# An antibody Fv against a Bradyrhizobium DUF3892 protein

The target was a DUF3892 domain-containing protein from Bradyrhizobium, possibly just one domain of it. The site spanned several strands, their neighbouring loops and one face of a helix.

Target sequence: MAKRVRIRCINKTDRRSAHERIKNVGGLNSDGTRWKLSVKKTIRNLESREWEYYVEESGVTVEVIVATDGRHKYIKTTVDRIQPDNLLSLPEFP

Starting Fv: VH: EVQLVESGGGLVQPGGSLRLSCAASGLTLSKYAMSWVRQAPGKGLEWVSVFFTTGKTVNADSVKGRFTISRDNSKNTLYLQMNSLRAEDTAVYYCARHGLNGKMDVWGQGTTVTVSS VL: DIQMTQSPSSLSASVGDRVTITCRASQSIGFGLNWYQQKPGKAPKLLIYAADNLQSGVPSRFSGSGSGTDFTLTISSLQPEDFAIYYCQEYDVDTGRTTFGPGTKVDIK

Computed backbone of the complex, before any changes:
């Protein structure tokens, strides 16, 4: 069974290519402490099939998947086009 | 400077009770999950209990029903109430702050509890 | 609950040696593995978090690797002050429970 985890925040970059725009993702553990993972580690967790990530807005959940531009892997939601816009709209870590 | 200081340890007979304190300075305890971790003489580290930022608590199975973790925000102090003490509860007791990814990045120096007849 | 093992239970090494300590979880924990050093009579000190992130103030000779069930702490060139016991720790994000490994004692030869 895959563990389901909500992404609540990110770190962005100043880059414009879809695979470069997100540096880290993060959220909250059950005890109220924060977690943070690089996109690379997030991709590895997704590809292991032991982890699932999602975002939630106004009660609607959307899954996070690994995407590719042919050369590079990145993450986006299932309803994103090329750019990971639904992840990019999340709050940033301070 | 961030500091955690444990106190309240001592010698107690089996079946007795003891309350440990962990006073914090340089940090606000209510912003963090906090744990007690113990170490019996010559043994490894054993997690005992956690107090969530939300106020929920979880105990290790070995102490469930006997120990109660609590927090007084006005005194910035974490407590461990230990009842029905057993010889195997003999240990140094540390309090520790949880940080990012479950790391325990601030520890006190510990207080010693000895349960002996 | 997750069982943690460490290997070896103890080792002796010379100053300057490369030291490798392993930690294994009974089920996958992703990158949820932290490493601690404990010197005699002292509280544990955090070295590595999230498998491979070096904690601030920890010497760069310490490094971590691994994911899933198998994790490694490496000391690239052992120093006299590295005589200690090393513990891994898994953290269960769903329950808030945590488990330490049994420890690995590193003695200077």
């Amino acid at each position: 069974m895959a563990k389901r985890v909500r992404i609540r925040c990110i770190n962005k970059t100043d880059r414009r290519s879809a695979h470069e725009r997100i540096k880290n993702v993060g959220g909250l553990n059950s005890d109220g402490t924060r977690w943070k993972l690089s996109v690379k580690k997030t991709i590895r967790n997704l590809e292991s099939r032991e982890w699932e990530y999602y975002v939630e807005e106004s009660g609607v959940t959307v899954e996070v998947i690994v995407a590719t531009d042919g050369r590079h892997k990145y993450i986006k939601t299932t309803v994103d086009r090329i750019q990971p816009d639904n992840l990019l709209s999340l709050p940033e870590f301070p | 400077e961030v500091q955690l200081v444990e106190s309240g340890g001592g010698l107690v007979q089996p079946g007795g009770s003891l309350r440990l304190s962990c006073a914090a300075s340089g940090l606000t305890l209510s912003k963090y999950a906090m744990s007690w971790v113990r170490q019996a003489p010559g043994k490894g580290l054993e997690w005992v209990s956690v107090f969530f930022t939300t106020g929920k608590t979880v105990n290790a199975d070995s102490v469930k029903g006997r120990f109660t973790i609590s927090r007084d925000n006005s005194k910035n102090t974490l407590y461990l109430q230990m009842n029905s003490l057993r010889a195997e509860d003999t240990a140094v007791y540390y309090c520790a702050r949880h940080g990012l990814n479950g790391k325990m990045d601030v520890w006190g120096q510990g207080t010693t509890v000895t349960v002996s007849s | 609950d997750i069982q943690m093992t460490q290997s070896p239970s103890s080792l002796s090494a010379s100053v300057g040696d490369r030291v490798t300590i392993t930690c294994r979880a009974s089920q996958s924990i992703g990158f949820g593995l932290n490493w601690y050093q404990q010197k005699p009579g002292k509280a544990p000190k955090l070295l590595i978090y999230a498998a491979d992130n070096l904690q601030s103030g920890v010497p760069s000779r310490f490094s971590g690797s691994g994911s899933g069930t198998d994790f490694t702490l490496t000391i690239s060139s052992l120093q006299p002050e590295d005589f200690a016991i090393y513990y891994c720790q898994e953290y269960d994000v769903d329950t808030g429970r945590t488990t330490f490994g049994p420890g690995t004692k590193v003695d200077i030869k």

Heavy and light chain residues carry the prefixes H: and L:, and target residues have none. Numbering is sequential along each chain. All structures and binding effects were predicted from modelled interfaces, and none was measured. Each round mutated the running best, initially the starting Fv, and was compared with it.

## The loop around Asp31

Round 1 combined H:Phe52 to Leu, H:Gly99 to Phe and L:Thr95 to Arg. In CDR-H2, H:Phe52 had rested against Ser30 and Asp31, while H:Gly99 grazed Thr33 and Arg34, and L:Thr95 grazed Ser30. Introducing these mutations sharply decreased predicted affinity. No reliable pose emerged, so the cause was unclear, though two large side chains may have crowded the loop.

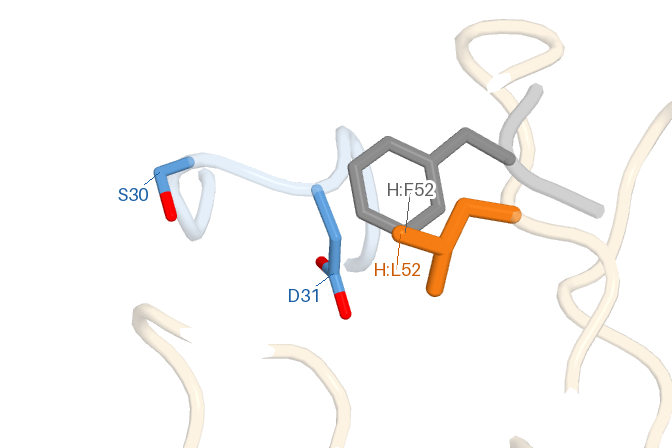
H:Phe52 to Leu beside Ser30 and Asp31, with the old side chain gray, the new one orange and target residues blue, as in all close-ups. Only one of the repeated predictions is pictured each time, with dashes for its possible hydrogen bonds; a bond that most other predictions lack is treated as absent in the text.

Round 2 tried H:Phe52 to Leu with L:Tyr91 to Phe and L:Asp94 to Asn, both in CDR-L3. L:Tyr91 had touched Asn29 and hydrogen-bonded to Asp31; L:Asp94 had a salt bridge to Lys3 and a backbone hydrogen bond to Ser30. Predicted binding went down steeply, and the complex could not be modelled with confidence. Removing a ring, a hydroxyl and a charge together probably cost too much.

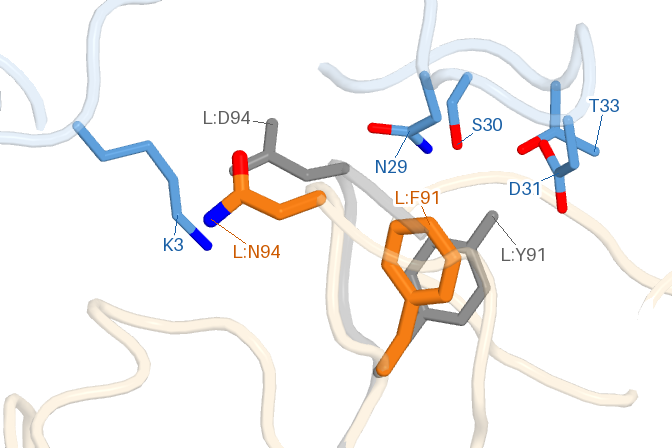
L:Tyr91 to Phe and L:Asp94 to Asn, laid onto the earlier pose near Lys3, Asn29, Ser30 and Asp31.

Round 3 made L:Val93 to Glu and L:Asp94 to Ser. The valine had lain against Asn29 with its backbone bonded to Ser30, next to the aspartate that held Lys3. Relative to the running best, modelled binding deteriorated. L:Glu93 bridged to Lys3 and still touched Asn29, but L:Ser94 made no lasting contact. L:Tyr91 gained a bond to Thr33, while H:Thr53 and H:His98 lost bonds to Asp31. Moving the acid by one position may have shifted the hold on the loop.

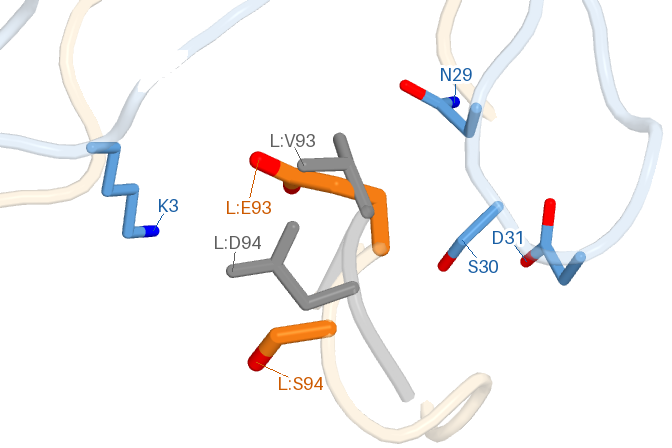
L:Val93 to Glu and L:Asp94 to Ser with Lys3, Asn29, Ser30 and Asp31.

## The strand from Thr33 to Leu37 and the adjoining helix

Round 4 paired H:Gly102 to Phe in CDR-H3 with L:Ala50 to Glu in CDR-L2. The glycine had only brushed Asn29, and the alanine's backbone had hydrogen-bonded to Lys41. The predicted outcome was a gain of affinity, making this the running best. H:Phe102 settled on Thr33, and L:Glu50 kept the backbone bond while reaching Leu37. CDR-H2 rearranged, with H:Phe52 trading Ser30 for Thr33 and H:Thr54 meeting Asp31. Extra buried surface along the strand plausibly helped.

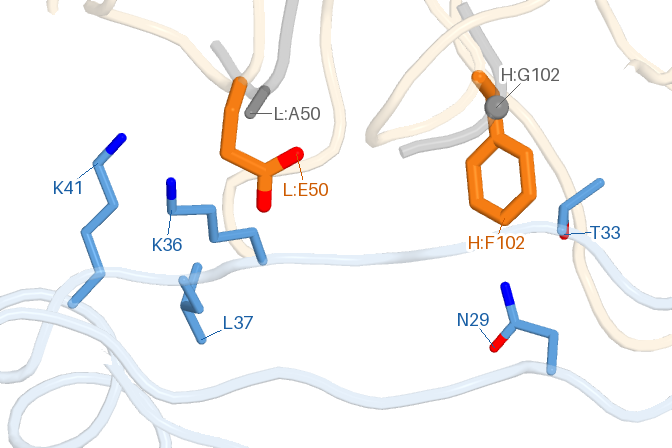
H:Gly102 to Phe and L:Ala50 to Glu with Asn29, Thr33, Leu37 and Lys41.

Round 5 brought H:Lys56 to Ile, L:Glu50 to Ala and L:Asp92 to Asn. Of these, only L:Glu50 had steady contacts in the running best, with Leu37 and Lys41. The combination appeared to compromise predicted binding severely. L:Ala50 kept the backbone bond but no longer reached Leu37. So small a contact change hardly explained the result, although removing two acids near a basic surface may have contributed.

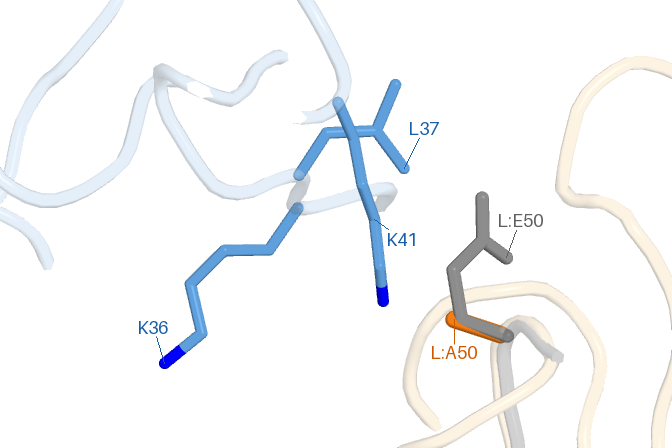
L:Glu50 to Ala with Lys36, Leu37 and Lys41.

Round 6 combined H:Leu100 to Ser, L:Gly30 to Lys and L:Asp52 to Ser. The leucine had covered Arg34, Trp35 and Lys36, the glycine had skimmed Asn45 and Trp51, and the aspartate had formed a salt bridge with Lys41. These mutations greatly decreased computed affinity and left no dependable pose. Lost nonpolar cover and a more positive binder were both plausible causes.

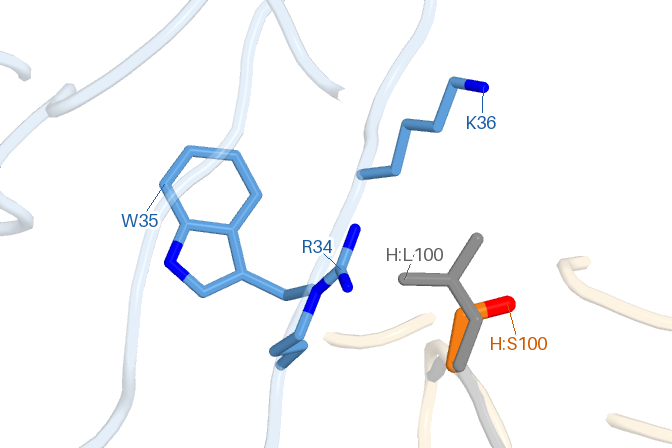
H:Leu100 to Ser, laid onto the earlier pose beside Arg34, Trp35 and Lys36.

Round 7 joined H:Lys56 to Ile with L:Ile29 to Val in CDR-L1. The lysine had no stable contact, and the isoleucine had only just reached Trp51. Predicted binding fell a long way. Neither new residue engaged the target, so the contacts offered no explanation; L:Ile29 may have supported the shape of its own loop.

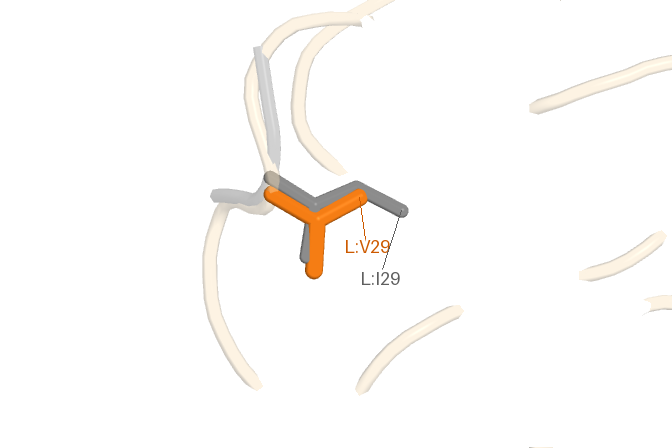
L:Ile29 to Val, with no target residue close enough to be drawn.

Round 8 made L:Phe31 to Trp and L:Asp94 to Asn. The phenylalanine had lain across Lys41, Arg44 and Asn45 on the helix, and the aspartate had paired with Lys3. Against the running best, modelled binding deteriorated badly. L:Trp31 stayed on Lys41 and Arg44 and hydrogen-bonded to Asn45 and the Lys41 backbone, whereas L:Asn94 merely grazed Lys3. The lost salt bridge was a likely cost, though the larger ring may also have contributed.

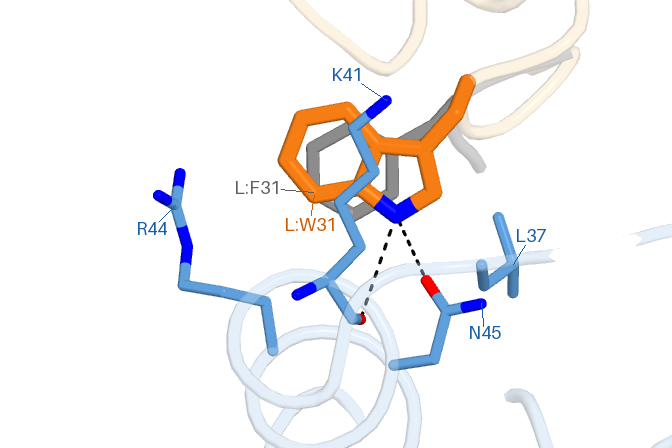
L:Phe31 to Trp with Leu37, Lys41, Arg44 and Asn45.

Round 9 tested H:Asn101 to Arg with L:Tyr91 to Phe. H:Asn101 had paired backbone to backbone with Arg34 and bonded to the Lys36 backbone, while L:Tyr91 had bonded to Asp31. The prediction was a large loss of affinity, with no trustworthy pose. Arginine may have suited this basic strand poorly, and phenylalanine lacked the hydroxyl for Asp31.

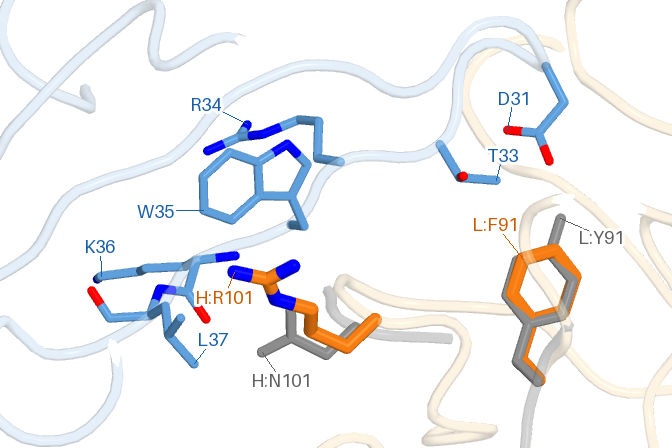
H:Asn101 to Arg and L:Tyr91 to Phe, laid onto the earlier pose near Asp31, Arg34, Trp35 and Lys36.

Round 10 combined H:Lys56 to Ile, L:Glu50 to Ala and L:Asn53 to Asp. H:Lys56 had made no regular contact, L:Glu50 had touched Leu37 and Lys41, and L:Asn53 had hydrogen-bonded to Lys41. The set appeared to boost predicted binding and became the running best. L:Ala50 kept its backbone bond, and L:Asp53 gave Lys41 a second salt bridge alongside L:Asp52. The first two mutations had also been in round 5, which suggested that the difference lay in adding this acid, keeping L:Asp92, or both.

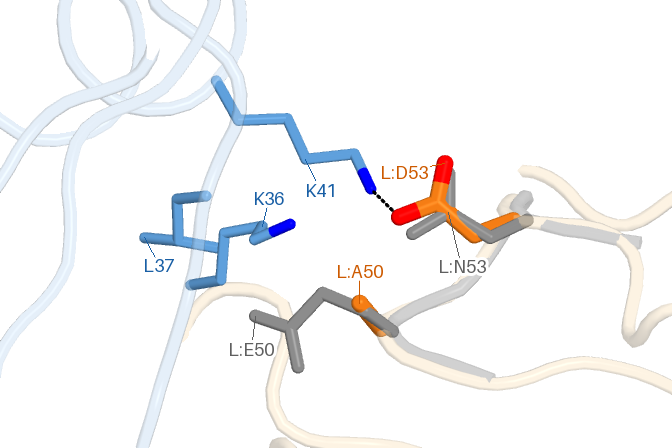
L:Glu50 to Ala and L:Asn53 to Asp with Lys36, Leu37 and Lys41.

## Contacts across the loop and strand

Round 11 paired H:Phe52 to Leu with L:Asp52 to Ser. The ring had rested on Asp31 and Thr33, and the acid had bridged to Lys41. Introducing the pair strongly decreased expected affinity. H:Leu52 scarcely reached either partner, and L:Ser52 offered Lys41 only a hydrogen bond. Both shorter reach and lost charge probably counted.

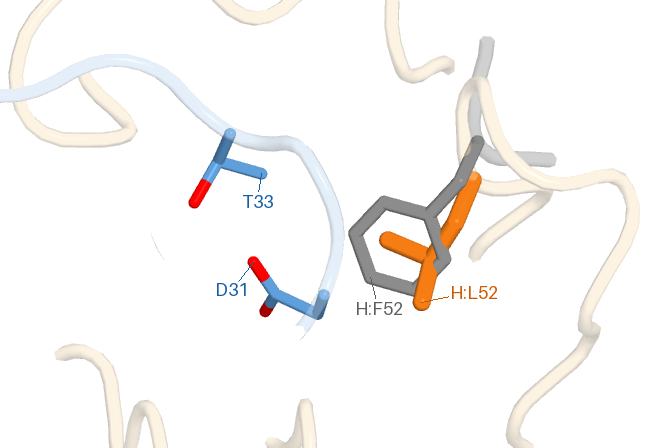
H:Phe52 to Leu with Asp31 and Thr33.

Round 12 made H:Asn101 to Gln, H:Phe102 to Met and L:Val93 to Leu. These residues had held the backbone of Arg34 and Lys36, covered Thr33 and touched Asn29, respectively. Computed binding dropped steeply, and no convincing pose was found. Although each mutation was fairly conservative, the fit here may have depended on exact length and shape.

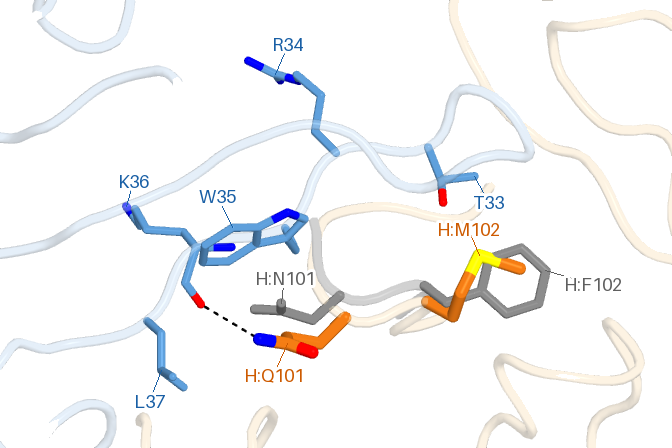
H:Asn101 to Gln and H:Phe102 to Met along the strand from Thr33 to Leu37.

Round 13 tried L:Val93 to Ala and L:Gly96 to Pro. The valine had touched Asn29, and the glycine had no consistent partner. Modelled binding improved, and the variant became the running best. L:Ala93 still reached Asn29, and L:Pro96 lay against Asp31. L:Tyr91 gained a bond to Asn29 and contact with Thr33, which H:Phe52 relinquished, and H:Thr54 bonded to the Asp31 backbone. Proline may have stiffened CDR-L3 while alanine let it sit closer.

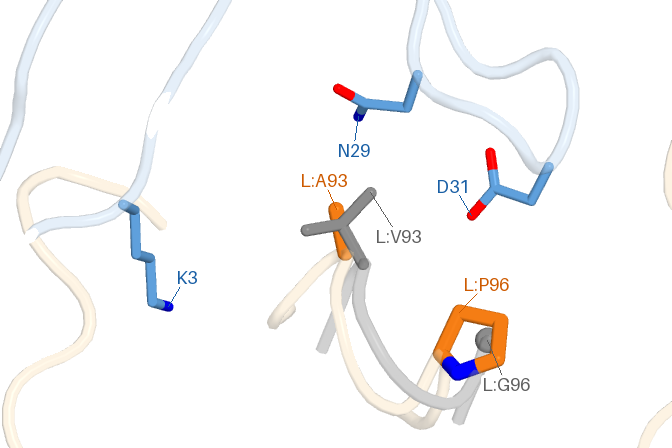
L:Val93 to Ala and L:Gly96 to Pro with Lys3, Asn29 and Asp31.

## The helix face and Lys36

Round 14 combined L:Gly30 to Ile with L:Asp53 to Thr. The glycine had lightly touched Asn45 and Trp51, and the aspartate had bridged to Lys41. The predicted result was a loss of affinity. L:Ile30 met Trp51 and Tyr53, but L:Thr53 lost hold of the target, and L:Phe31 left the helix for Val5 and Trp35. The new nonpolar contacts apparently did not repay the weaker grip on the helix.

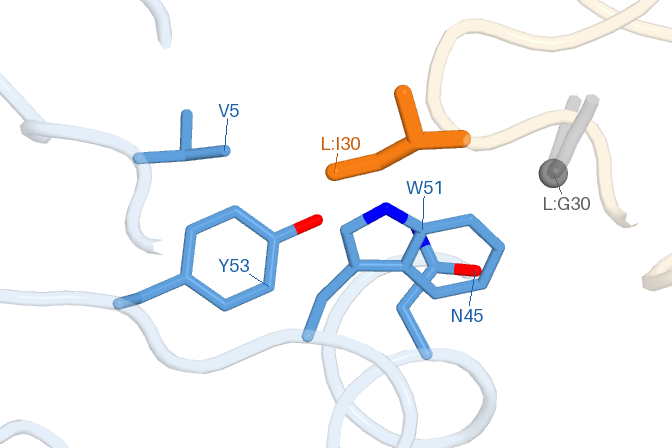
L:Gly30 to Ile with Val5, Asn45, Trp51 and Tyr53.

Round 15 made H:Thr54 to His and H:Leu100 to Glu. The threonine had touched Asp31 and bonded to its backbone, and the leucine had spanned Arg34, Trp35 and Lys36. The pair appeared to compromise modelled binding heavily. H:Glu100 formed a salt bridge with Lys36 but gave up the other two residues, and H:His54 only brushed Asp31 and Gly32. L:Tyr91 lost Asn29 and Thr33, and L:Asp92 lost a salt bridge it had by then with Lys3. One new charge pair seemed a poor exchange for broad packing.

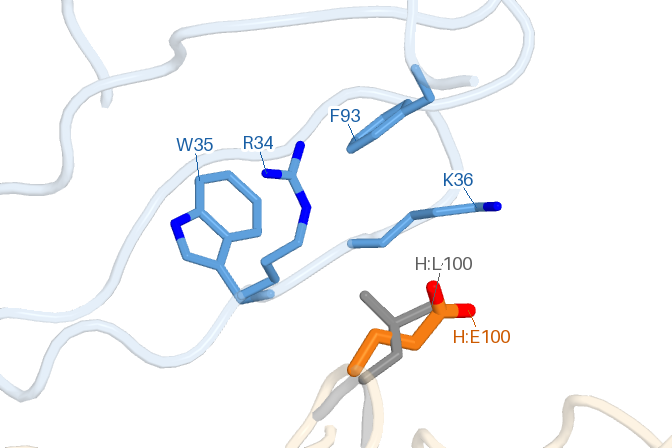
H:Leu100 to Glu with Arg34, Trp35, Lys36 and Phe93.

Round 16 brought L:Gly30 to Ser, L:Phe31 to Asp and L:Asp53 to Glu. The glycine had skirted Asn45 and Trp51, the ring had covered Leu37, Lys41, Arg44 and Asn45, and the aspartate had paired with Lys41. These mutations greatly decreased predicted affinity, leaving the pose uncertain. Losing the ring was a plausible cause, since aspartate could not cover the same surface.

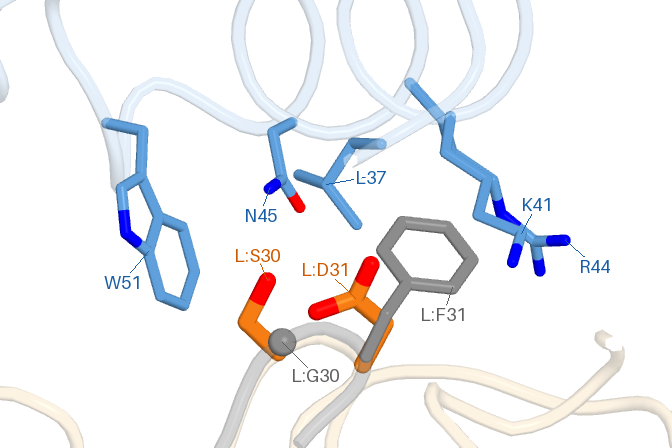
L:Phe31 to Asp and L:Gly30 to Ser, laid onto the earlier pose near Leu37, Lys41, Arg44, Asn45 and Trp51.

## The whole interface

The best design came from round 13. It carried H:Lys56 to Ile, H:Gly102 to Phe, L:Asn53 to Asp, L:Val93 to Ala and L:Gly96 to Pro. It was predicted to bind far better than the start, with a confidently modelled interface.

Final Fv: VH: EVQLVESGGGLVQPGGSLRLSCAASGLTLSKYAMSWVRQAPGKGLEWVSVFFTTGITVNADSVKGRFTISRDNSKNTLYLQMNSLRAEDTAVYYCARHGLNFKMDVWGQGTTVTVSS VL: DIQMTQSPSSLSASVGDRVTITCRASQSIGFGLNWYQQKPGKAPKLLIYAADDLQSGVPSRFSGSGSGTDFTLTISSLQPEDFAIYYCQEYDADTPRTTFGPGTKVDIK

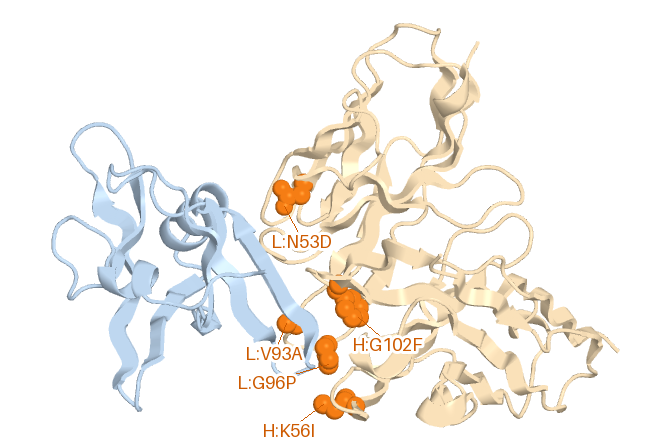
The final complex, with the target pale blue, the binder pale orange and side chains that differ from the start as orange spheres.

Mutations always came in groups, so preferences at single positions remained inferences. The predictions favored aspartates facing two target lysines: L:Asp52 and L:Asp53 at Lys41, and L:Asp92 and L:Asp94 at Lys3. Elsewhere they favored nonpolar cover, even over basic residues, with L:Phe31 on the helix, H:Leu100 across Arg34 to Lys36, and H:Phe102 on Thr33. H:Asn101 supplied hydrogen bonds to the strand's backbone. Around Asn29 and Asp31, the favored set was the ring of H:Phe52, the hydroxyl-bearing H:Thr54 and L:Tyr91, and the compact L:Ala93 and L:Pro96.

The predictions argued against neutralizing those aspartates, replacing H:Leu100 or L:Phe31 with acids, shrinking H:Phe52, lengthening H:Asn101, or adding positive charge at the interface.